# Designing a nanobody against a DUF4351 domain-containing protein

The target was a DUF4351 domain-containing protein from Thermotogota.

Target sequence: MTLAKRLIDRGMKKGLEMGKADVIWKQMIKKFPNLQAAYLDKLKQLDEIRLDILALELLDIQSEEELKNHLPM

Starting nanobody, numbered sequentially along the chain: QVKLEESGGGLVQAGRSLRLSCAASEHISSFRWMGWFRQAPGKERESVAVIFIGNGLPSYADSVKGRFTISRDNAKKTLYLQMNSLKPEDTAVYYCAAISIDSPYFDSWGQGTQVTVSS

Modelled complex:
Amino acid sequence: MTLAKRLIDRGMKKGLEMGKADVIWKQMIKKFPNLQAAYLDKLKQLDEIRLDILALELLDIQSEEELKNHLPM
Amino acid sequence: QVKLEESGGGLVQAGRSLRLSCAASEHISSFRWMGWFRQAPGKERESVAVIFIGNGLPSYADSVKGRFTISRDNAKKTLYLQMNSLKPEDTAVYYCAAISIDSPYFDSWGQGTQVTVSS
Repeated sequence: MTLAKRLIDRGMKKGLEMGKADVIWKQMIKKFPNLQAAYLDKLKQLDEIRLDILALELLDIQSEEELKNHLPM
Repeated sequence: QVKLEESGGGLVQAGRSLRLSCAASEHISSFRWMGWFRQAPGKERESVAVIFIGNGLPSYADSVKGRFTISRDNAKKTLYLQMNSLKPEDTAVYYCAAISIDSPYFDSWGQGTQVTVSS
């Protein structure tokens, strides 16, 4: 695999993760309207698996304390 | 106390396959998520694959997509990781882990099984 191909693949992976994080963030603030901006920064640190877990769990999360358990706080 | 025990690790040549098993002391329905993690020497533990128990939906790290398959057998209380097309970069201790139905995070971990992939 060439260097250019590796860089393109890396950029596509990062773009998909950012898109997932943006959607999850909108759901998070809809559910918890007063979340601090630091939560978005922590959300963006999650890998694809952690984002998928949070996306499925978010409907059942009932407090900011539970939400924090899914983030690198 | 939930117990998870991994097996199936070993030494394997690059390009070959290996299947890991994780035996659980409780029925798989006691968990919301199960998964495989790995840790190579000098590196942080990383997620490899997870499965949502409710509907069997898997998620994979990019580095293993298309090569690894996570699955479960509810009757045997066992989680599997089929690892095909193994690479030296896959060398690590592999851990089975689970999120219990009442837990917000992976609260059960196995002891780990060594996988070594030689060129």

All structures and binding changes described here were computed for each variant, not measured.

## The CDR3 loop

The first design carried Y105Q, replacing a CDR3 tyrosine that rested against the target's N69. Predicted affinity was lower than for the starting nanobody, which remained the parent. The complex could not be modelled reliably, but glutamine may have supplied too little to replace the ring's contact.

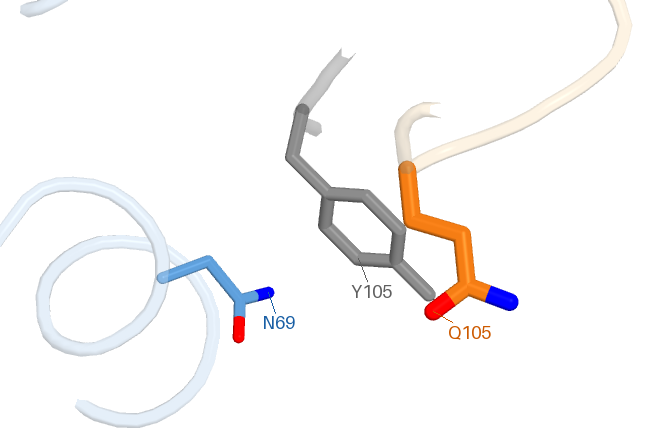
Y105Q overlaid on the parent's pose near target N69, with the old side chain gray, the new one orange and target residues blue. These views use one predicted model apiece and draw its polar contacts as dashes; some don't hold up in repeat predictions, and the text doesn't count them.

P104E changed the neighboring proline, which also touched the target's N69. This mutation was predicted to weaken binding greatly. No dependable pose emerged; a negative charge near the target's E66 may have been unfavorable.

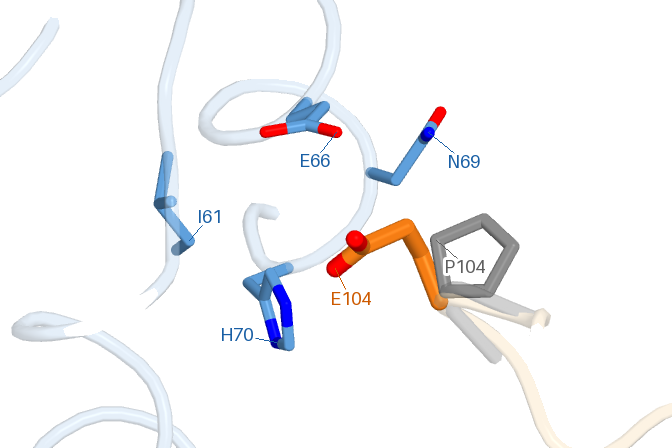
P104E overlaid on the parent's pose beside target I61, E66, N69 and H70.

## The CDR2 contacts

V50H and S59N were tested together. V50 lay against the target's I49 and I53, and S59 hydrogen-bonded to its D52. The design came out far behind in the prediction, with an uncertain pose. A polar ring might have suited the two isoleucines poorly, or asparagine might have spoiled the hydrogen bond.

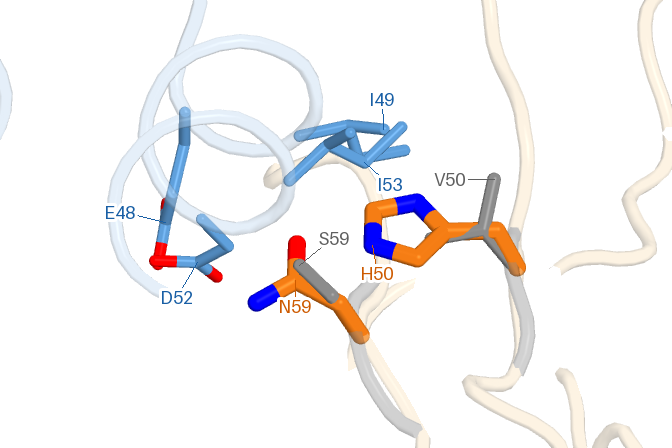
V50H and S59N overlaid on the parent's pose near target E48, I49, D52 and I53.

## CDR3 and the surrounding contacts

The next design combined I101R, at a position with no consistent target contact, with Y105D, at the tyrosine touching the target's N69. Predicted affinity was higher, and both mutations entered the parent. R101 also made no lasting contact, whereas D105 formed a salt bridge with the target's R50. That charge pairing plausibly helped, although neither mutation was tested alone.

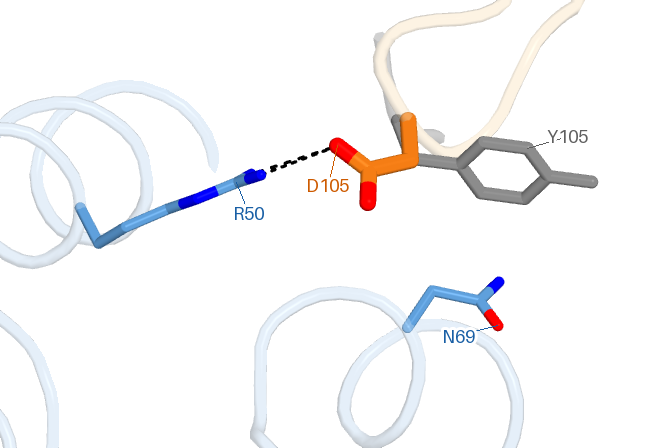
Y105D beside target R50 and N69.

R32L, P104V and D105E altered the CDR1 arginine paired with the target's E57, the proline against its N69 and the aspartate paired with its R50. Together they were predicted to impair binding severely. The model settled on no reliable arrangement. Leucine could not have kept the bridge to E57, which was one possible cause.

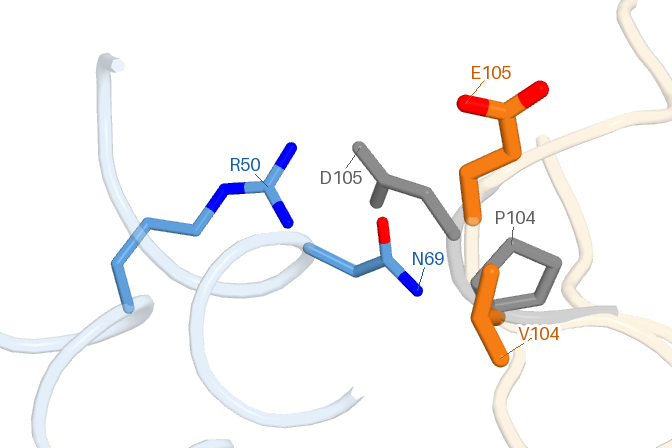
P104V and D105E overlaid on the parent's pose near target R50 and N69.

F52L, S59T and F106H changed the binder's contacts with the target's L56, D52 and I53, respectively. Predicted affinity fell sharply, and the pose was unresolved. Exchanging both phenylalanines for smaller or more polar residues may have left the target's hydrophobic patch poorly covered.

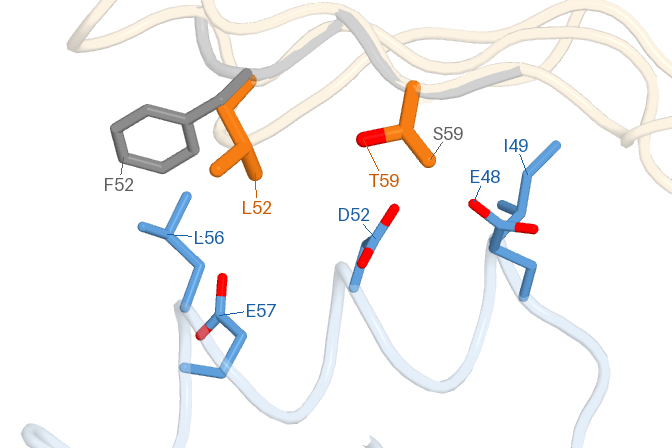
S59T and F52L overlaid on the parent's pose near target E48, I49, D52, L56 and E57.

Another design brought together F52S, S59Y and D105E, where the parent contacted the target's L56, D52 and R50. It finished far behind in the prediction. S52 lost contact, Y59 touched the target's K5, D52 and L56 without the hydrogen bond, and E105 only grazed R50. In the framework, binder S47 gained a hydrogen bond to target D47, but binder K65 lost its salt bridge to target E48. The added contacts apparently could not replace those lost.

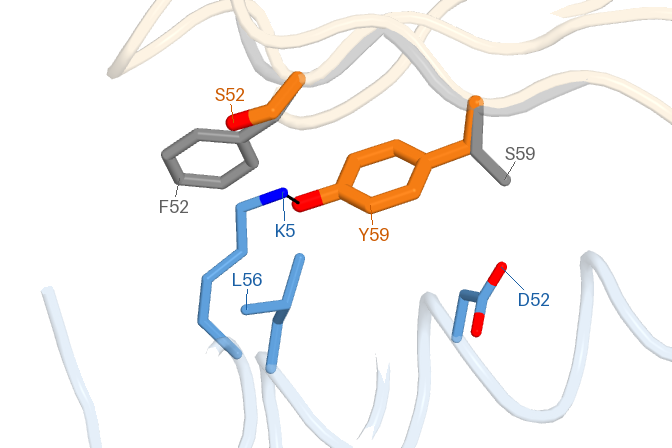
S59Y and F52S near target K5, D52 and L56, with the parent overlaid on the new pose.

R32Y, S59P and D105N replaced the polar partners of the target's E57, D52 and R50. The combination was predicted to be very harmful, and it yielded no trustworthy pose. Removing the charges needed for both salt bridges along with the serine hydroxyl probably cost too much.

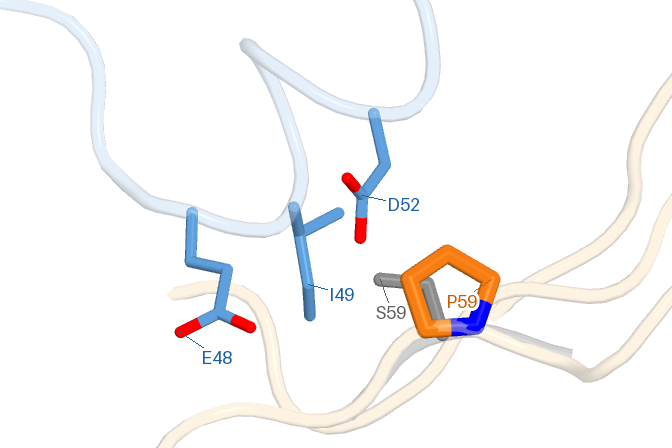
S59P overlaid on the parent's pose near target E48, I49 and D52.

R32K, P104L and D105T revisited the residues facing the target's E57, N69 and R50. Predicted affinity was lower. K32 preserved the salt bridge to E57, L104 touched the target's E66 and N69, and T105 lay against N69 instead of pairing with R50. Loss of that pairing may have explained the decline.

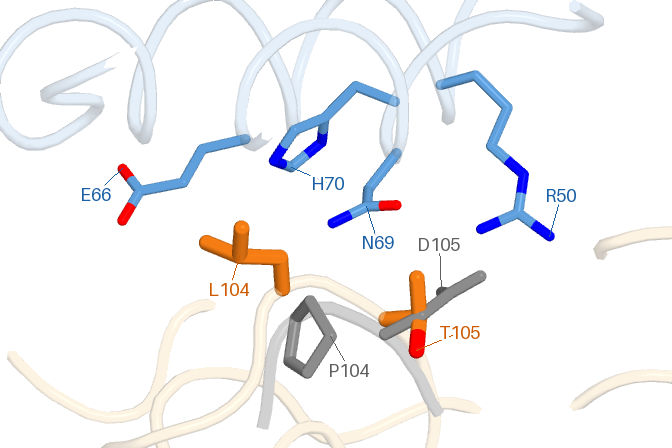
P104L and D105T among target R50, E66, N69 and H70.

## The hydrophobic patch

V50I, F52S and F106G changed residues covering the target's I49 and I53, its L56 and its I53, respectively. They were predicted to weaken binding substantially. The nanobody adopted a different pose, with I50 against the target's I53, L56 and E57, and neither S52 nor G106 in regular contact. Without the two rings, the original orientation seemed to lack support.

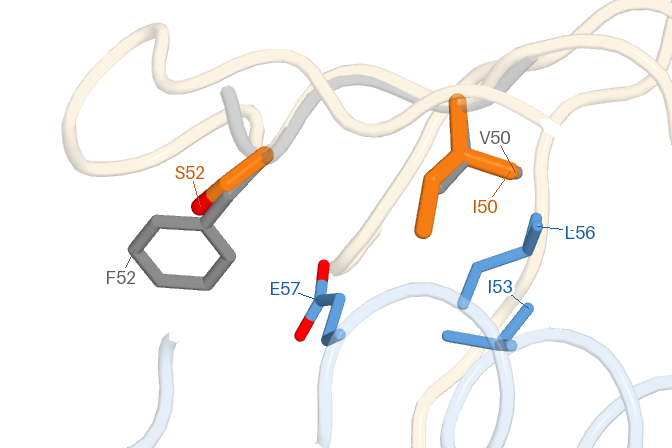
V50I and F52S near target I53, L56 and E57, with the parent overlaid on the new pose.

V50L, F52V and F106L put aliphatic side chains at the same positions over the target's I49, I53 and L56. Predicted affinity was much lower. L50 kept the valine's partners, but V52 only brushed L56 and L106 lost contact.

The pose shifted, bringing binder R32, S47 and I99 into contact with target D60, D47 and E57, respectively. Meanwhile, binder S59, K65 and P104 lost interactions with target D52, E48 and N69. Hydrophobicity alone appeared insufficient, suggesting that reach and shape mattered too.

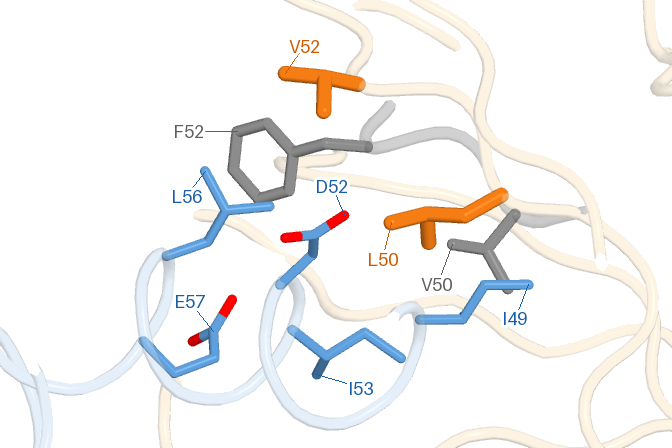
V50L and F52V beside target I49, D52, I53, L56 and E57.

F52Y, S59K and F106W enlarged the side chains meeting the target's L56, D52 and I53. This design was predicted to bind far more weakly. Each new residue still touched the same partner, but K59 made neither a hydrogen bond nor a salt bridge with D52. That loss, or the bulk of tryptophan, could have been responsible.

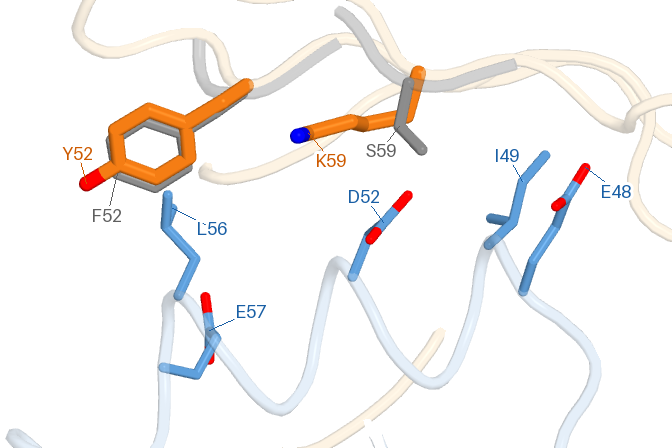
S59K and F52Y beside target E48, I49, D52, L56 and E57.

F52Y was then paired with P104V, changing the residues against the target's L56 and N69. Predicted affinity was essentially unchanged, so the parent was retained. Both contacts survived. The apparent tolerance of these mutations pointed to S59K or F106W in the preceding design, and to R32L or D105E in the earlier design containing P104V.

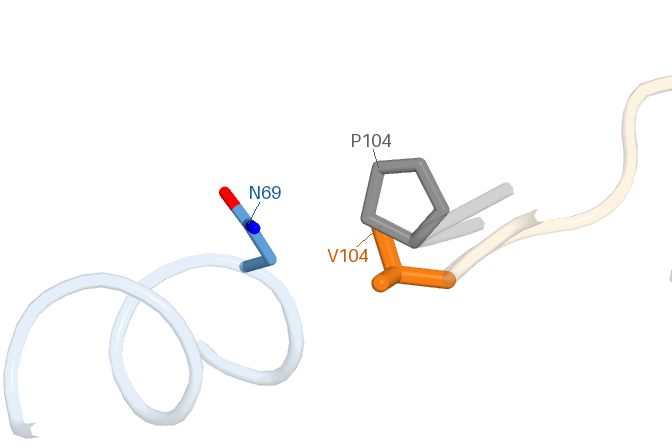
P104V beside target N69.

## The loops around the target's E57

W33R, G54A and D102N made up the next design. W33 in CDR1 lay against the target's I53 and L56 and hydrogen-bonded to its E57, while binder G54 and D102 had no stable contacts. The mutations were predicted to impair binding heavily, and the pose could not be placed with confidence. Losing the tryptophan's broad ring was the likeliest cause, although it was not isolated.

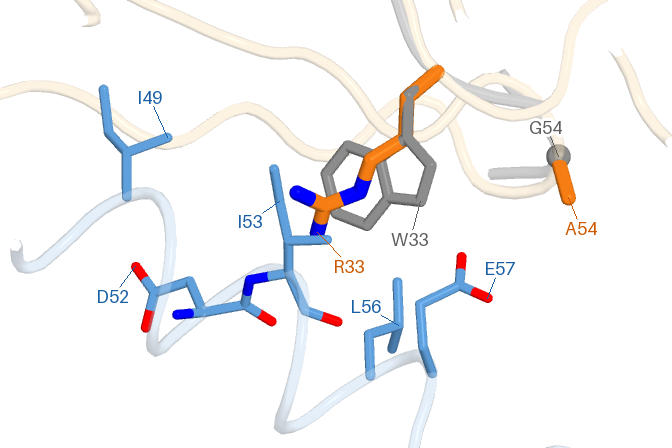
W33R and G54A overlaid on the parent's pose near target I49, D52, I53, L56 and E57.

D102P alone replaced the CDR3 aspartate that had no regular target partner. It was predicted to strengthen binding and joined I101R and Y105D in the parent. P102 only skimmed the target's E57, but other contacts changed. Binder R32 gained a salt bridge to target D60, and binder P104 touched target H70 and formed a backbone hydrogen bond with target R50.

The bridge from binder D105 to R50 and the contact of binder F106 with target I53 both disappeared, so neither seemed indispensable. Proline may have favored a better-fitting loop shape while removing a negative charge near an acidic surface.

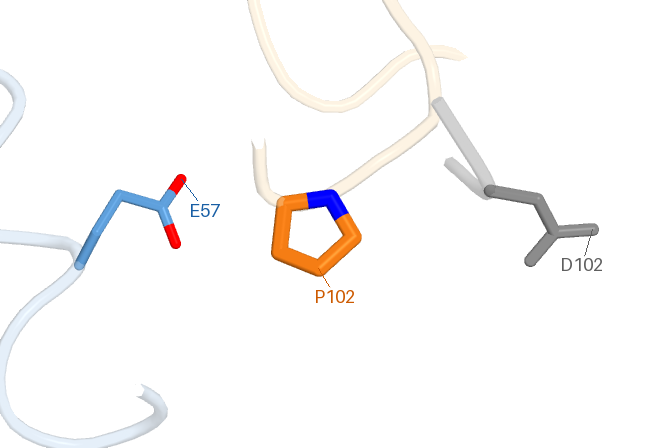
D102P near target E57, with the parent overlaid on the new pose.

## The aromatic position in CDR2 and the flanking loops

S30N, at a CDR1 position without a consistent contact, was combined with F52Y, at the ring against the target's L56. The pair was predicted to be harmless but offered no gain, and the parent stayed. N30 found no partner and Y52 kept the contact, suggesting again that either ring served.

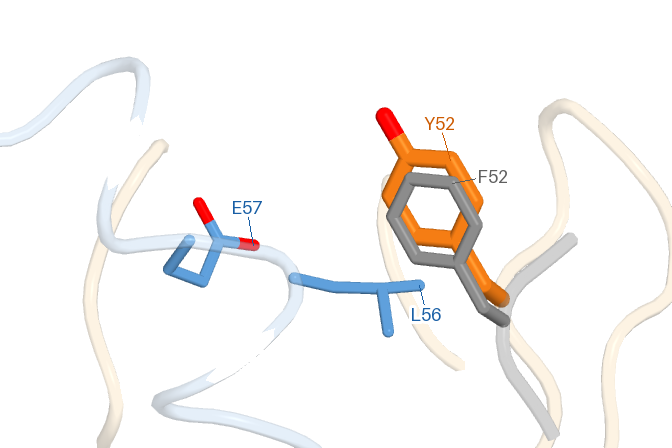
F52Y beside target L56 and E57.

F52Y was also tested with L57S and P104G. Binder F52 rested on the target's L56, which binder L57 only grazed. P104 touched the target's N69 and H70 and bonded to its R50 through the backbone. The design came out ahead in the prediction, and all three mutations were kept.

Y52 stayed against L56, S57 had no lasting contact, and G104 retained only the backbone bond. Binder R32 fitted more closely against target D60, and W33 against target D52 and E57. Because F52Y had appeared neutral, L57S or P104G probably drove the gain, perhaps by letting the loops settle closer.

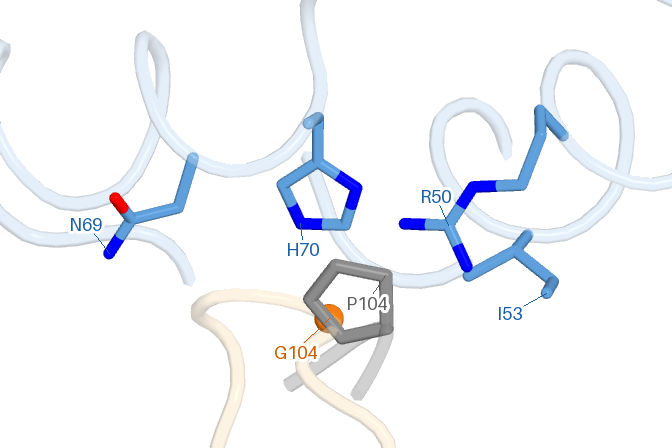
P104G among target R50, I53, N69 and H70.

## What the predictions favored

The best design carried F52Y, L57S, I101R, D102P, P104G and Y105D. Its predicted affinity was far higher than the starting nanobody's, and its interface was modelled with moderate confidence.

Final sequence: QVKLEESGGGLVQAGRSLRLSCAASEHISSFRWMGWFRQAPGKERESVAVIYIGNGSPSYADSVKGRFTISRDNAKKTLYLQMNSLKPEDTAVYYCAAISRPSGDFDSWGQGTQVTVSS

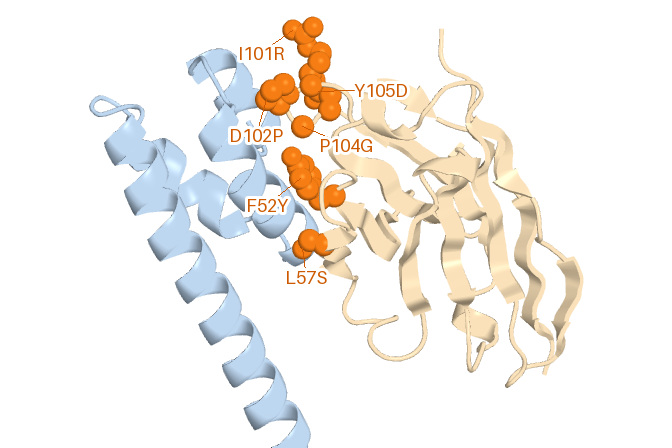
The final complex, with the target pale blue, the binder pale orange and side chains that differ from the start as orange spheres.

The predictions favored hydrophobic cover for the target's helical I49, I53 and L56, supplied by binder W33, a compact V50, F or Y at 52, and I99 and F106, the last of which was back against I53 in the final model. Around this patch, they favored a positive R32 for the target's E57 and D60, and a small hydrogen-bonding S59 for its D52. Framework K65 and D62 paired with the target's E48 and K13, although D62 also sat near the like-charged E17 and E48.

In CDR3, backbone fit appeared to matter more than large side chains. P102 lay against the target's D60 and I61, and S103 against its E66 and N69. Both made backbone hydrogen bonds to its H70, as G104 did to its R50.

The predictions argued against glutamate at binder position 104 and, without the added D102P, glutamine in place of Y105. Designs that replaced W33 or S59, removed the charge at 32 or removed the ring at 52 all fared much worse. Those mutations always came with others, so they marked changes to avoid without establishing the cost of each.